Designing a minibinder against Arabidopsis monothiol glutaredoxin-S6

The surface this binder covers on monothiol glutaredoxin-S6, from Arabidopsis thaliana, is formed mainly by two helical stretches. Each offers a methionine for hydrophobic packing, with polar side chains close by. The binder has 69 residues and lays its second and third helices across this patch.

The target sequence: MESVRSLVEDKPVVIFSKSSCCMSHSIQTLISGFGAKMTVYELDQFSNGQEIEKALVQMGCKPSVPAVFIGQQFIGGANQVMTLQVKNQLAAMLRRAGAIWV

The starting binder: SSMEERVERVVEELVDELLAEGGLPPSWGDEFAEDLKDLIREVGSEDEEIARILETFKRIFPRVWREKS

Backbone model:
Amino acid sequence: MESVRSLVEDKPVVIFSKSSCCMSHSIQTLISGFGAKMTVYELDQFSNGQEIEKALVQMGCKPSVPAVFIGQQFIGGANQVMTLQVKNQLAAMLRRAGAIWV
Amino acid sequence: SSMEERVERVVEELVDELLAEGGLPPSWGDEFAEDLKDLIREVGSEDEEIARILETFKRIFPRVWREKS
């Protein structure tokens, strides 16, 4: 809990990912395509990555990655991001969080 | 069911197209196809939503591969 909160603090978009996860990288590419300022944490490259992964599962993220935070708010995984995308709501959410300047 | 068979067919066609164009690493093909089918089953409730999901992935994938490599 505290580790996740500190990692997302003061960042408009945070994506928890694993370097081996195709869907996590697809979601990263989708969001970056809007020109969004984002921070990515590859959990398989963190010494405490398993601890962070447990915290994400406790928050309701299943599977644990990708886990997306916009405006420090937990959005969810790939299903939740794609739901916003097909409803044309993702770009507006990124703009409201200050992730996109234009 | 016919919806499930349709999802499998359209996903496999997209993945094959991306592999042929070099927009998808060959090692991702099977994993990505299964992940995409699961996503469509959970998110896509109608043909229009399924089409939007497929179009989104088709648009981003040349960039996914280039950014990865």

All structures here are computed rather than measured, and so is every effect on binding, which reflects a prediction model's assessment of the interface. Each trial modifies the running best, initially the starting binder.

Trial 1 is W28V/L36M/V43T/I53F. The binder's Trp28 rests against target Cys22 and His25, Leu36 grazes target Met23, Val43 meets target Asn79, and Ile53 sits on target Met82. Note that this set is predicted to weaken affinity greatly. The model can no longer place the binder with confidence, so there are no new contacts to read. Shrinking one contact residue while enlarging another may spoil the fit, but no single change can be blamed.

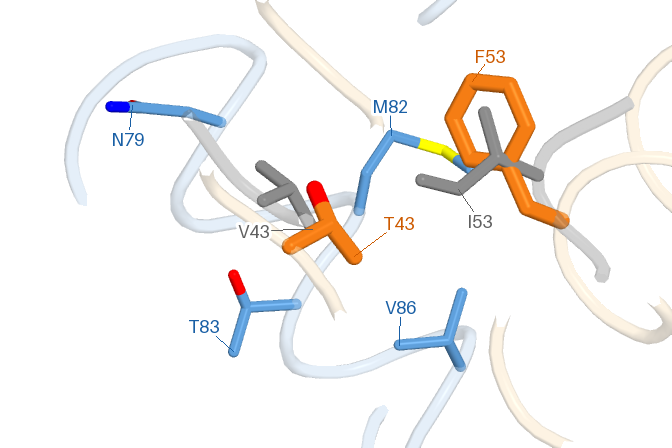
V43T and I53F near target Asn79, Met82, Thr83 and Val86, with old side chains gray, new ones orange and target residues blue. Throughout, dashed lines are the polar contacts of just the one model drawn; a bond that most other predictions lack is treated as absent in the text.

Trial 2 makes R52Y/I53K/V64S in helix 3. Arg52 lies against target Val86 and hydrogen-bonds to its backbone, Ile53 contacts target Met82, and Val64 contacts target Thr29. Predicted binding deteriorates sharply versus the running best. Again no reliable pose emerges. Removing the arginine and replacing hydrophobic contacts with charged or polar groups could both contribute.

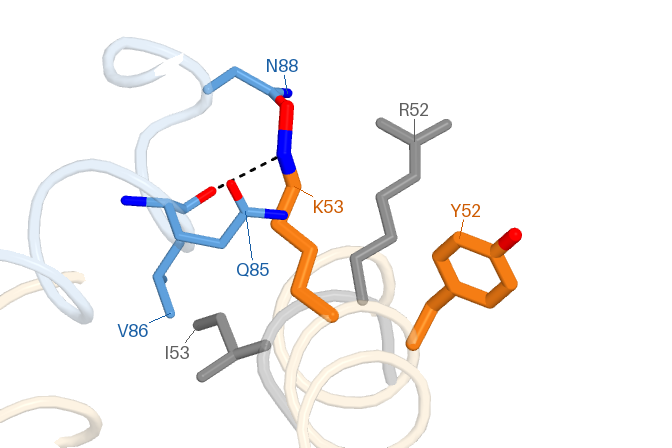
I53K and R52Y near target Gln85, Val86 and Asn88, with the old binder laid onto the new pose.

Trial 3 is D35W/R52E/R63T. Asp35 only brushes target Met23, Arg52 holds target Val86, and Arg63 skims target Thr29, Ser32 and Gly33. The variant is computed to be roughly affinity-preserving and is not kept. Trp35 covers target Met23, Ser26 and Ala78 and hydrogen-bonds to Asn79, while Glu52 lacks the backbone bond. The pose shifts, adding hydrogen bonds to target Asn79 and Gln80 but costing packing at binder positions 39, 43 and 53, so gains and losses may cancel.

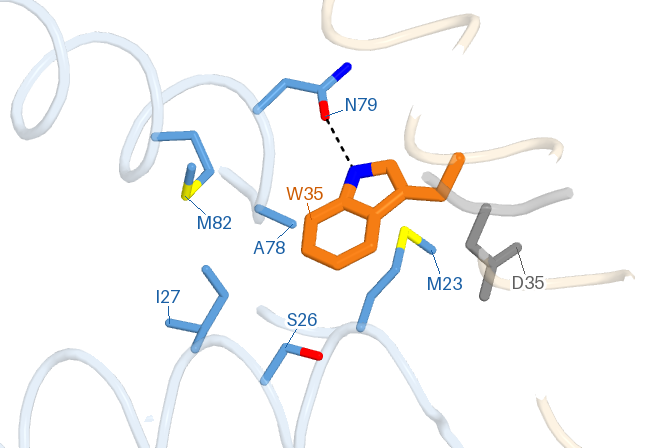
D35W with target Met23, Ser26, Ala78 and Asn79.

Trial 4 is W28F/D35E/V43I, where Trp28 contacts target Cys22 and His25, Asp35 grazes target Met23, and Val43 touches target Asn79. The predicted consequence is that binding holds about level, so the starting design stays. Phe28 trades target His25 for Ser20, Glu35 reaches target Met23, and Ile43 adds target Met82. These conservative swaps bring extra contact without an evident benefit.

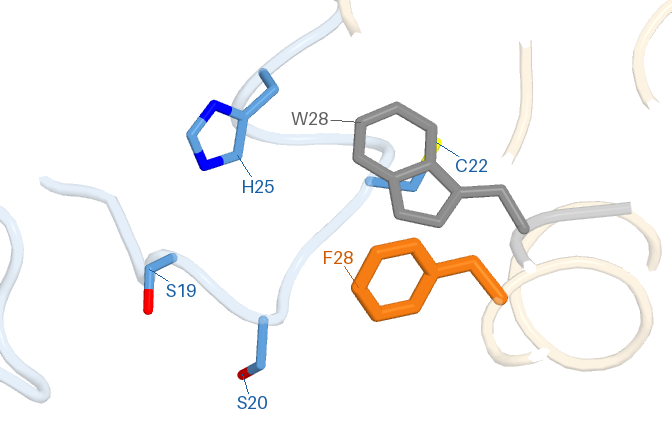
W28F with target Ser19, Ser20, Cys22 and His25.

Trial 5 is L39M/F57M/K58R. Leu39 sits among target Met23, Ala78 and Met82, Phe57 meets target Met23, Ser26 and Met82, and Lys58 has no lasting target contact. In terms of predicted binding, this is an improvement over the running best, and all three changes carry forward. Met39 keeps leucine's partners and adds target Asn79, Met57 touches only target Met23, and Arg58 stays off the interface. Binder Glu42 also gains a hydrogen bond to target Asn79, and Val43 reaches target Met82. Flexible methionines may let the surfaces settle together, though the credit belongs to the set.

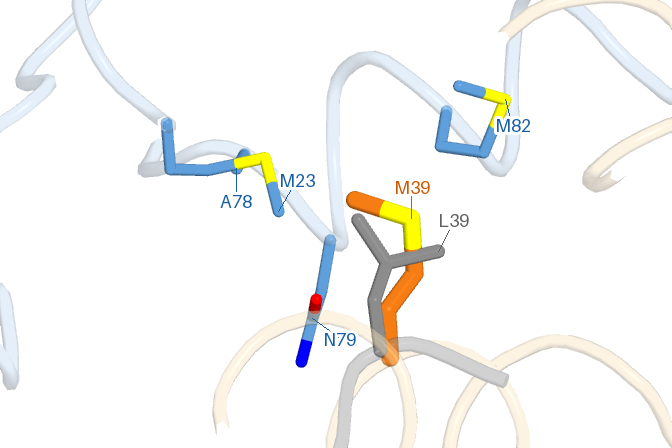
L39M with target Met23, Ala78, Asn79 and Met82.

Trial 6 is V7I/V11A/K68L/S69Q. Val7 and Val11 in helix 1 and the terminal Ser69 make no consistent target contact, and Lys68 just brushes target His25. By the model's reckoning, the variant is a stronger binder, and it becomes the running best. The new residues touch the target no more than the old ones, although binder Ile60 picks up target Thr29. The contacts do little to explain this gain.

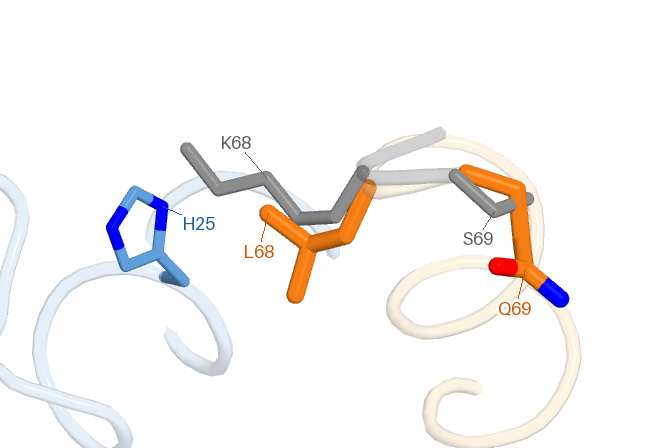
K68L and S69Q with target His25.

Trial 7 is D38T/V43Y/F61S. Asp38 grazes target Asn79, Val43 nestles against target Asn79, Met82 and Thr83, and Phe61 leans on target Ser26. These changes are predicted to weaken affinity greatly. Tyr43 hydrogen-bonds to target Gln80 but gives up Met82 and Thr83, and binder Glu42 loses its own bond to that glutamine. Thr38 remains marginal and Ser61 is out of contact. Tyrosine may be too bulky for the valine's niche, but its effect is not isolated.

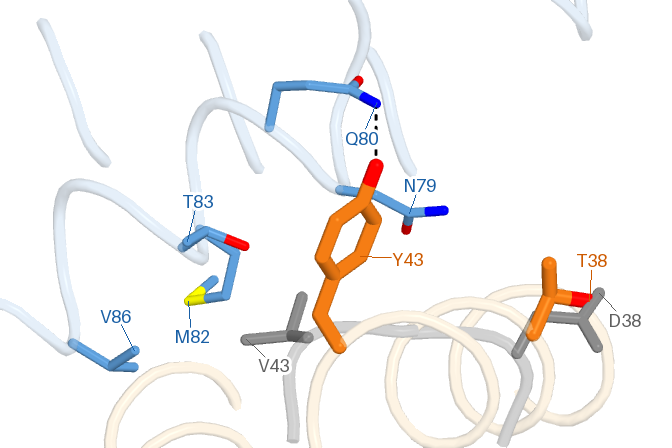
V43Y and D38T with target Asn79, Gln80, Met82 and Thr83.

Trial 8 is F61M alone, replacing the helix 3 ring that leans on target Ser26. Predicted binding improves greatly over the running best, and Met61 is kept. It only skims that serine, and binder Ile60 loses target Thr29, so added contact is not the explanation. Perhaps a flexible hydrophobic chain lets the binder's helices seat more comfortably than a rigid ring does.

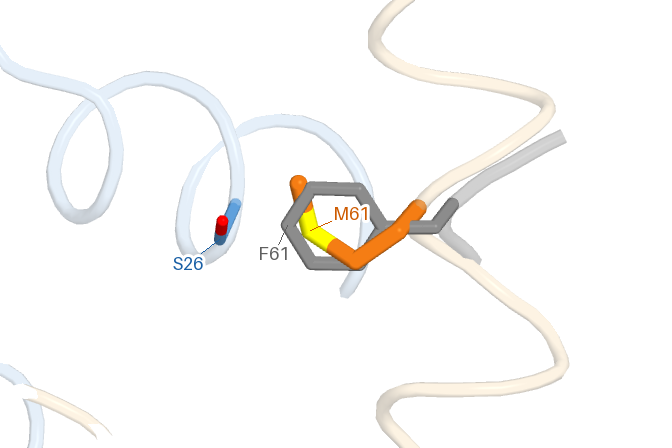
F61M with target Ser26.

Trial 9, M61S, replaces that methionine and its light touch on target Ser26. The variant is computed to be affinity-lowering. Ser61 has no stable target contact, and binder Phe32, Met39 and Arg63 lose their packing against target Cys22, Met23 and Thr29, respectively. This suggests that position 61 supports neighboring contacts, with serine too small or polar for the job and phenylalanine too bulky or stiff.

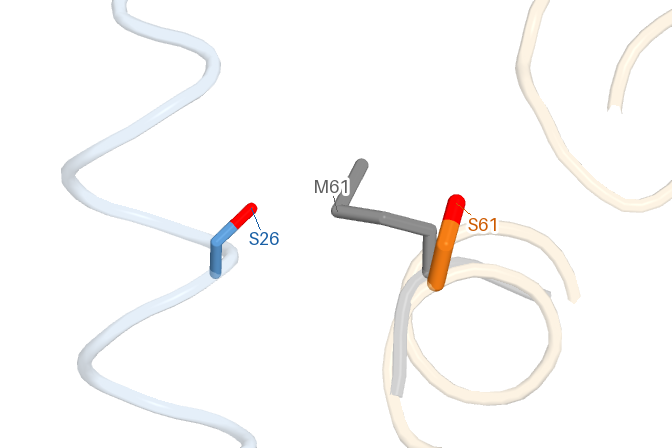
M61S with target Ser26.

Trial 10 is M39T in helix 2, where Met39 spans target Met23, Ala78, Asn79 and Met82. The modelled consequence is that binding worsens. Thr39 hydrogen-bonds to target Asn79 and retains Met82 but no longer reaches Met23 or Ala78, and binder Glu42 loses its grip on that asparagine. A new hydrogen bond apparently cannot replace a long hydrophobic chain bridging both target helices.

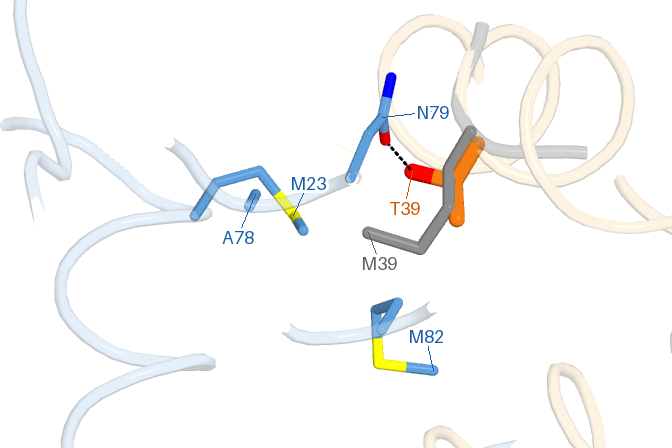
M39T with target Met23, Ala78, Asn79 and Met82.

Trial 11 is R52V/M61K/R63E/V64H. Arg52 bonds to the backbone of target Val86, Met61 skims target Ser26, Arg63 meets target Thr29, and Val64 meets target His25 and Thr29. In terms of predicted binding, this is a large step backward. Val52 still touches target Val86 but its side chain cannot donate a hydrogen bond. Lys61 and Glu63 fall out of contact, while His64 bonds to target Thr29 and leaves His25. The lost backbone bond and a charge at position 61 are both plausible causes.

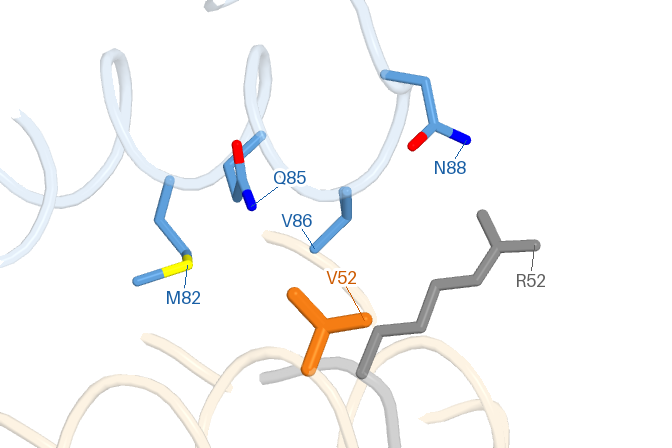
R52V with target Met82, Gln85, Val86 and Asn88.

Trial 12 is E8R/G23A/E31Q/R63E. The binder's Glu8 and Gly23 have no regular target partners, Glu31 lies against target Cys22, and Arg63 against target Thr29. By the model's reckoning, the variant binds about as well as the running best, which stays. Gln31 loosens on target Cys22 and Glu63 keeps target Thr29, suggesting that neither original charge is essential.

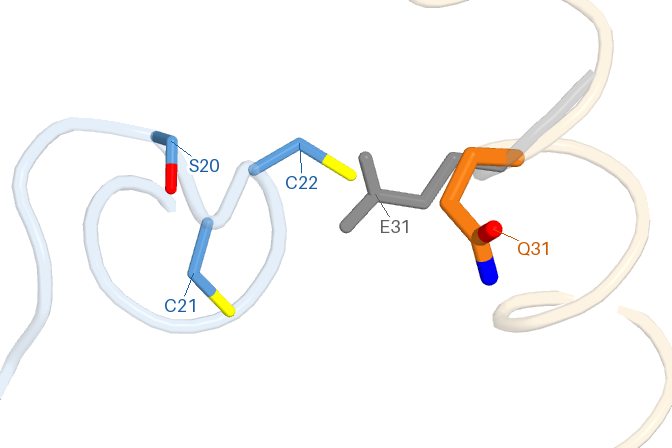
E31Q with target Ser20, Cys21 and Cys22.

Trial 13 is R52E/R59E/M61F. Arg52 holds the backbone of target Val86, Arg59 brushes target Leu30 and Gln85, and Met61 grazes target Ser26. Together these changes weaken predicted affinity by a wide margin. Glu52 loses the hydrogen bond, Glu59 makes no lasting contact, and Phe61 presses on target Cys22 and Ser26. Undoing trial 8 probably accounts for much of the loss, though the charge reversals may add to it.

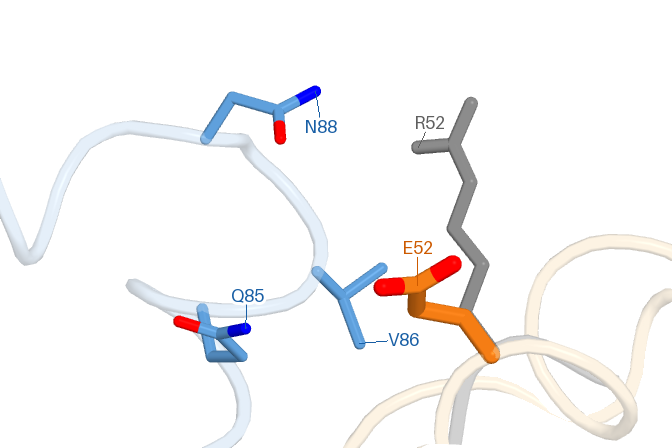
R52E with target Gln85, Val86 and Asn88.

Trial 14 is W28H, at the helix 2 tryptophan covering target Cys22 and His25. Computed binding deteriorates versus the running best. His28 keeps target Cys22 and bonds to the backbone of target Ser20, but leaves His25, and binder Glu31 and Asp35 lose their packing. Since phenylalanine was tolerated within trial 4 without touching target His25, the ring's hydrophobic character may matter more than that particular contact.

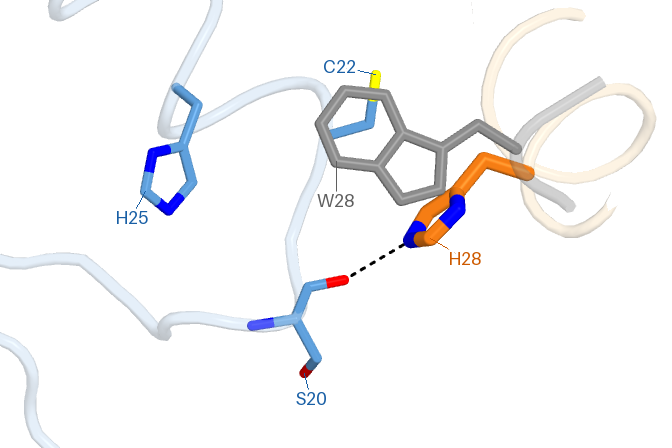
W28H with target Ser20, Cys22 and His25.

Trial 15 is F32L/L36F/E42Q. Phe32 covers target Cys22 and Met23, Leu36 grazes target Met23, and Glu42 hydrogen-bonds to target Asn79 and Gln80. The variant is predicted to be affinity-lowering. Leu32 hardly reaches its partners, Phe36 has none, and Gln42 bonds only to target Asn79. Binder Met39 also slips off target Met23, so both thinner packing and the lost polar link may count.

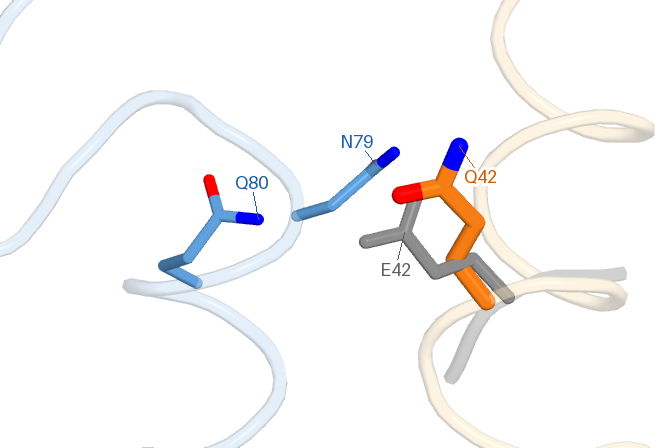
E42Q with target Asn79 and Gln80.

Trial 16 is E31R/M57F/L68K, whose old residues contact target Cys22, Met23 and His25, respectively. The expected consequence is that binding worsens. Arg31 leaves the interface, Phe57 adds target Met82, and Lys68 adds a bond to the backbone of target Ser19. Meanwhile binder Trp28 loses target His25 and Asp35 loses target Met23, so looser packing along helix 2 may outweigh the additions.

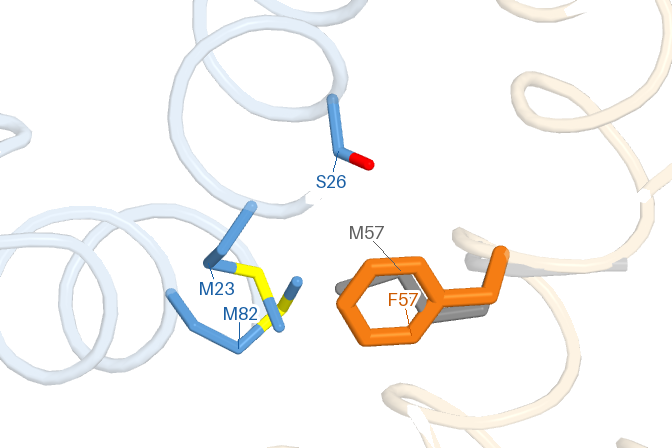
M57F with target Met23, Ser26 and Met82.

The best design overall is the one from trial 8, carrying V7I/V11A/L39M/F57M/K58R/F61M/K68L/S69Q. It is predicted to bind far better than the start, with a confidently modelled interface.

Its sequence: SSMEERIERVAEELVDELLAEGGLPPSWGDEFAEDLKDMIREVGSEDEEIARILETMRRIMPRVWRELQ

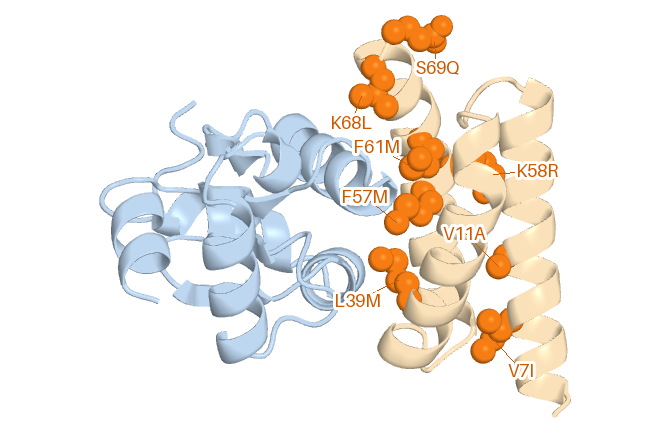
The final complex, with the target pale blue, the binder pale orange and side chains that differ from the start as orange spheres.

For this target, the predictions favor a flexible hydrophobic center over its Met23 and Met82. Binder Met39 bridges the two, flanked by Val43, Ile53, Thr56 and Met57. At binder position 61, methionine is preferred to both phenylalanine and serine despite scarcely touching the target. Around target Cys22, the favored design has hydrophobic aromatic rings at positions 28 and 32, while Ile60, Val64 and Leu68 follow the target helix that runs through His25 and Leu30. Its polar links run from Asp38 to target Asn79, from Glu42 to target Asn79 and Gln80, and from Arg52 to the backbone of target Val86, though none of these positions is tested alone.

The predictions argue against small or polar replacements at binder positions 28, 39 and 61, even when they add a hydrogen bond. With less certainty, because the changes come in groups, they also discourage tyrosine at 43 and a ring or charge at 53.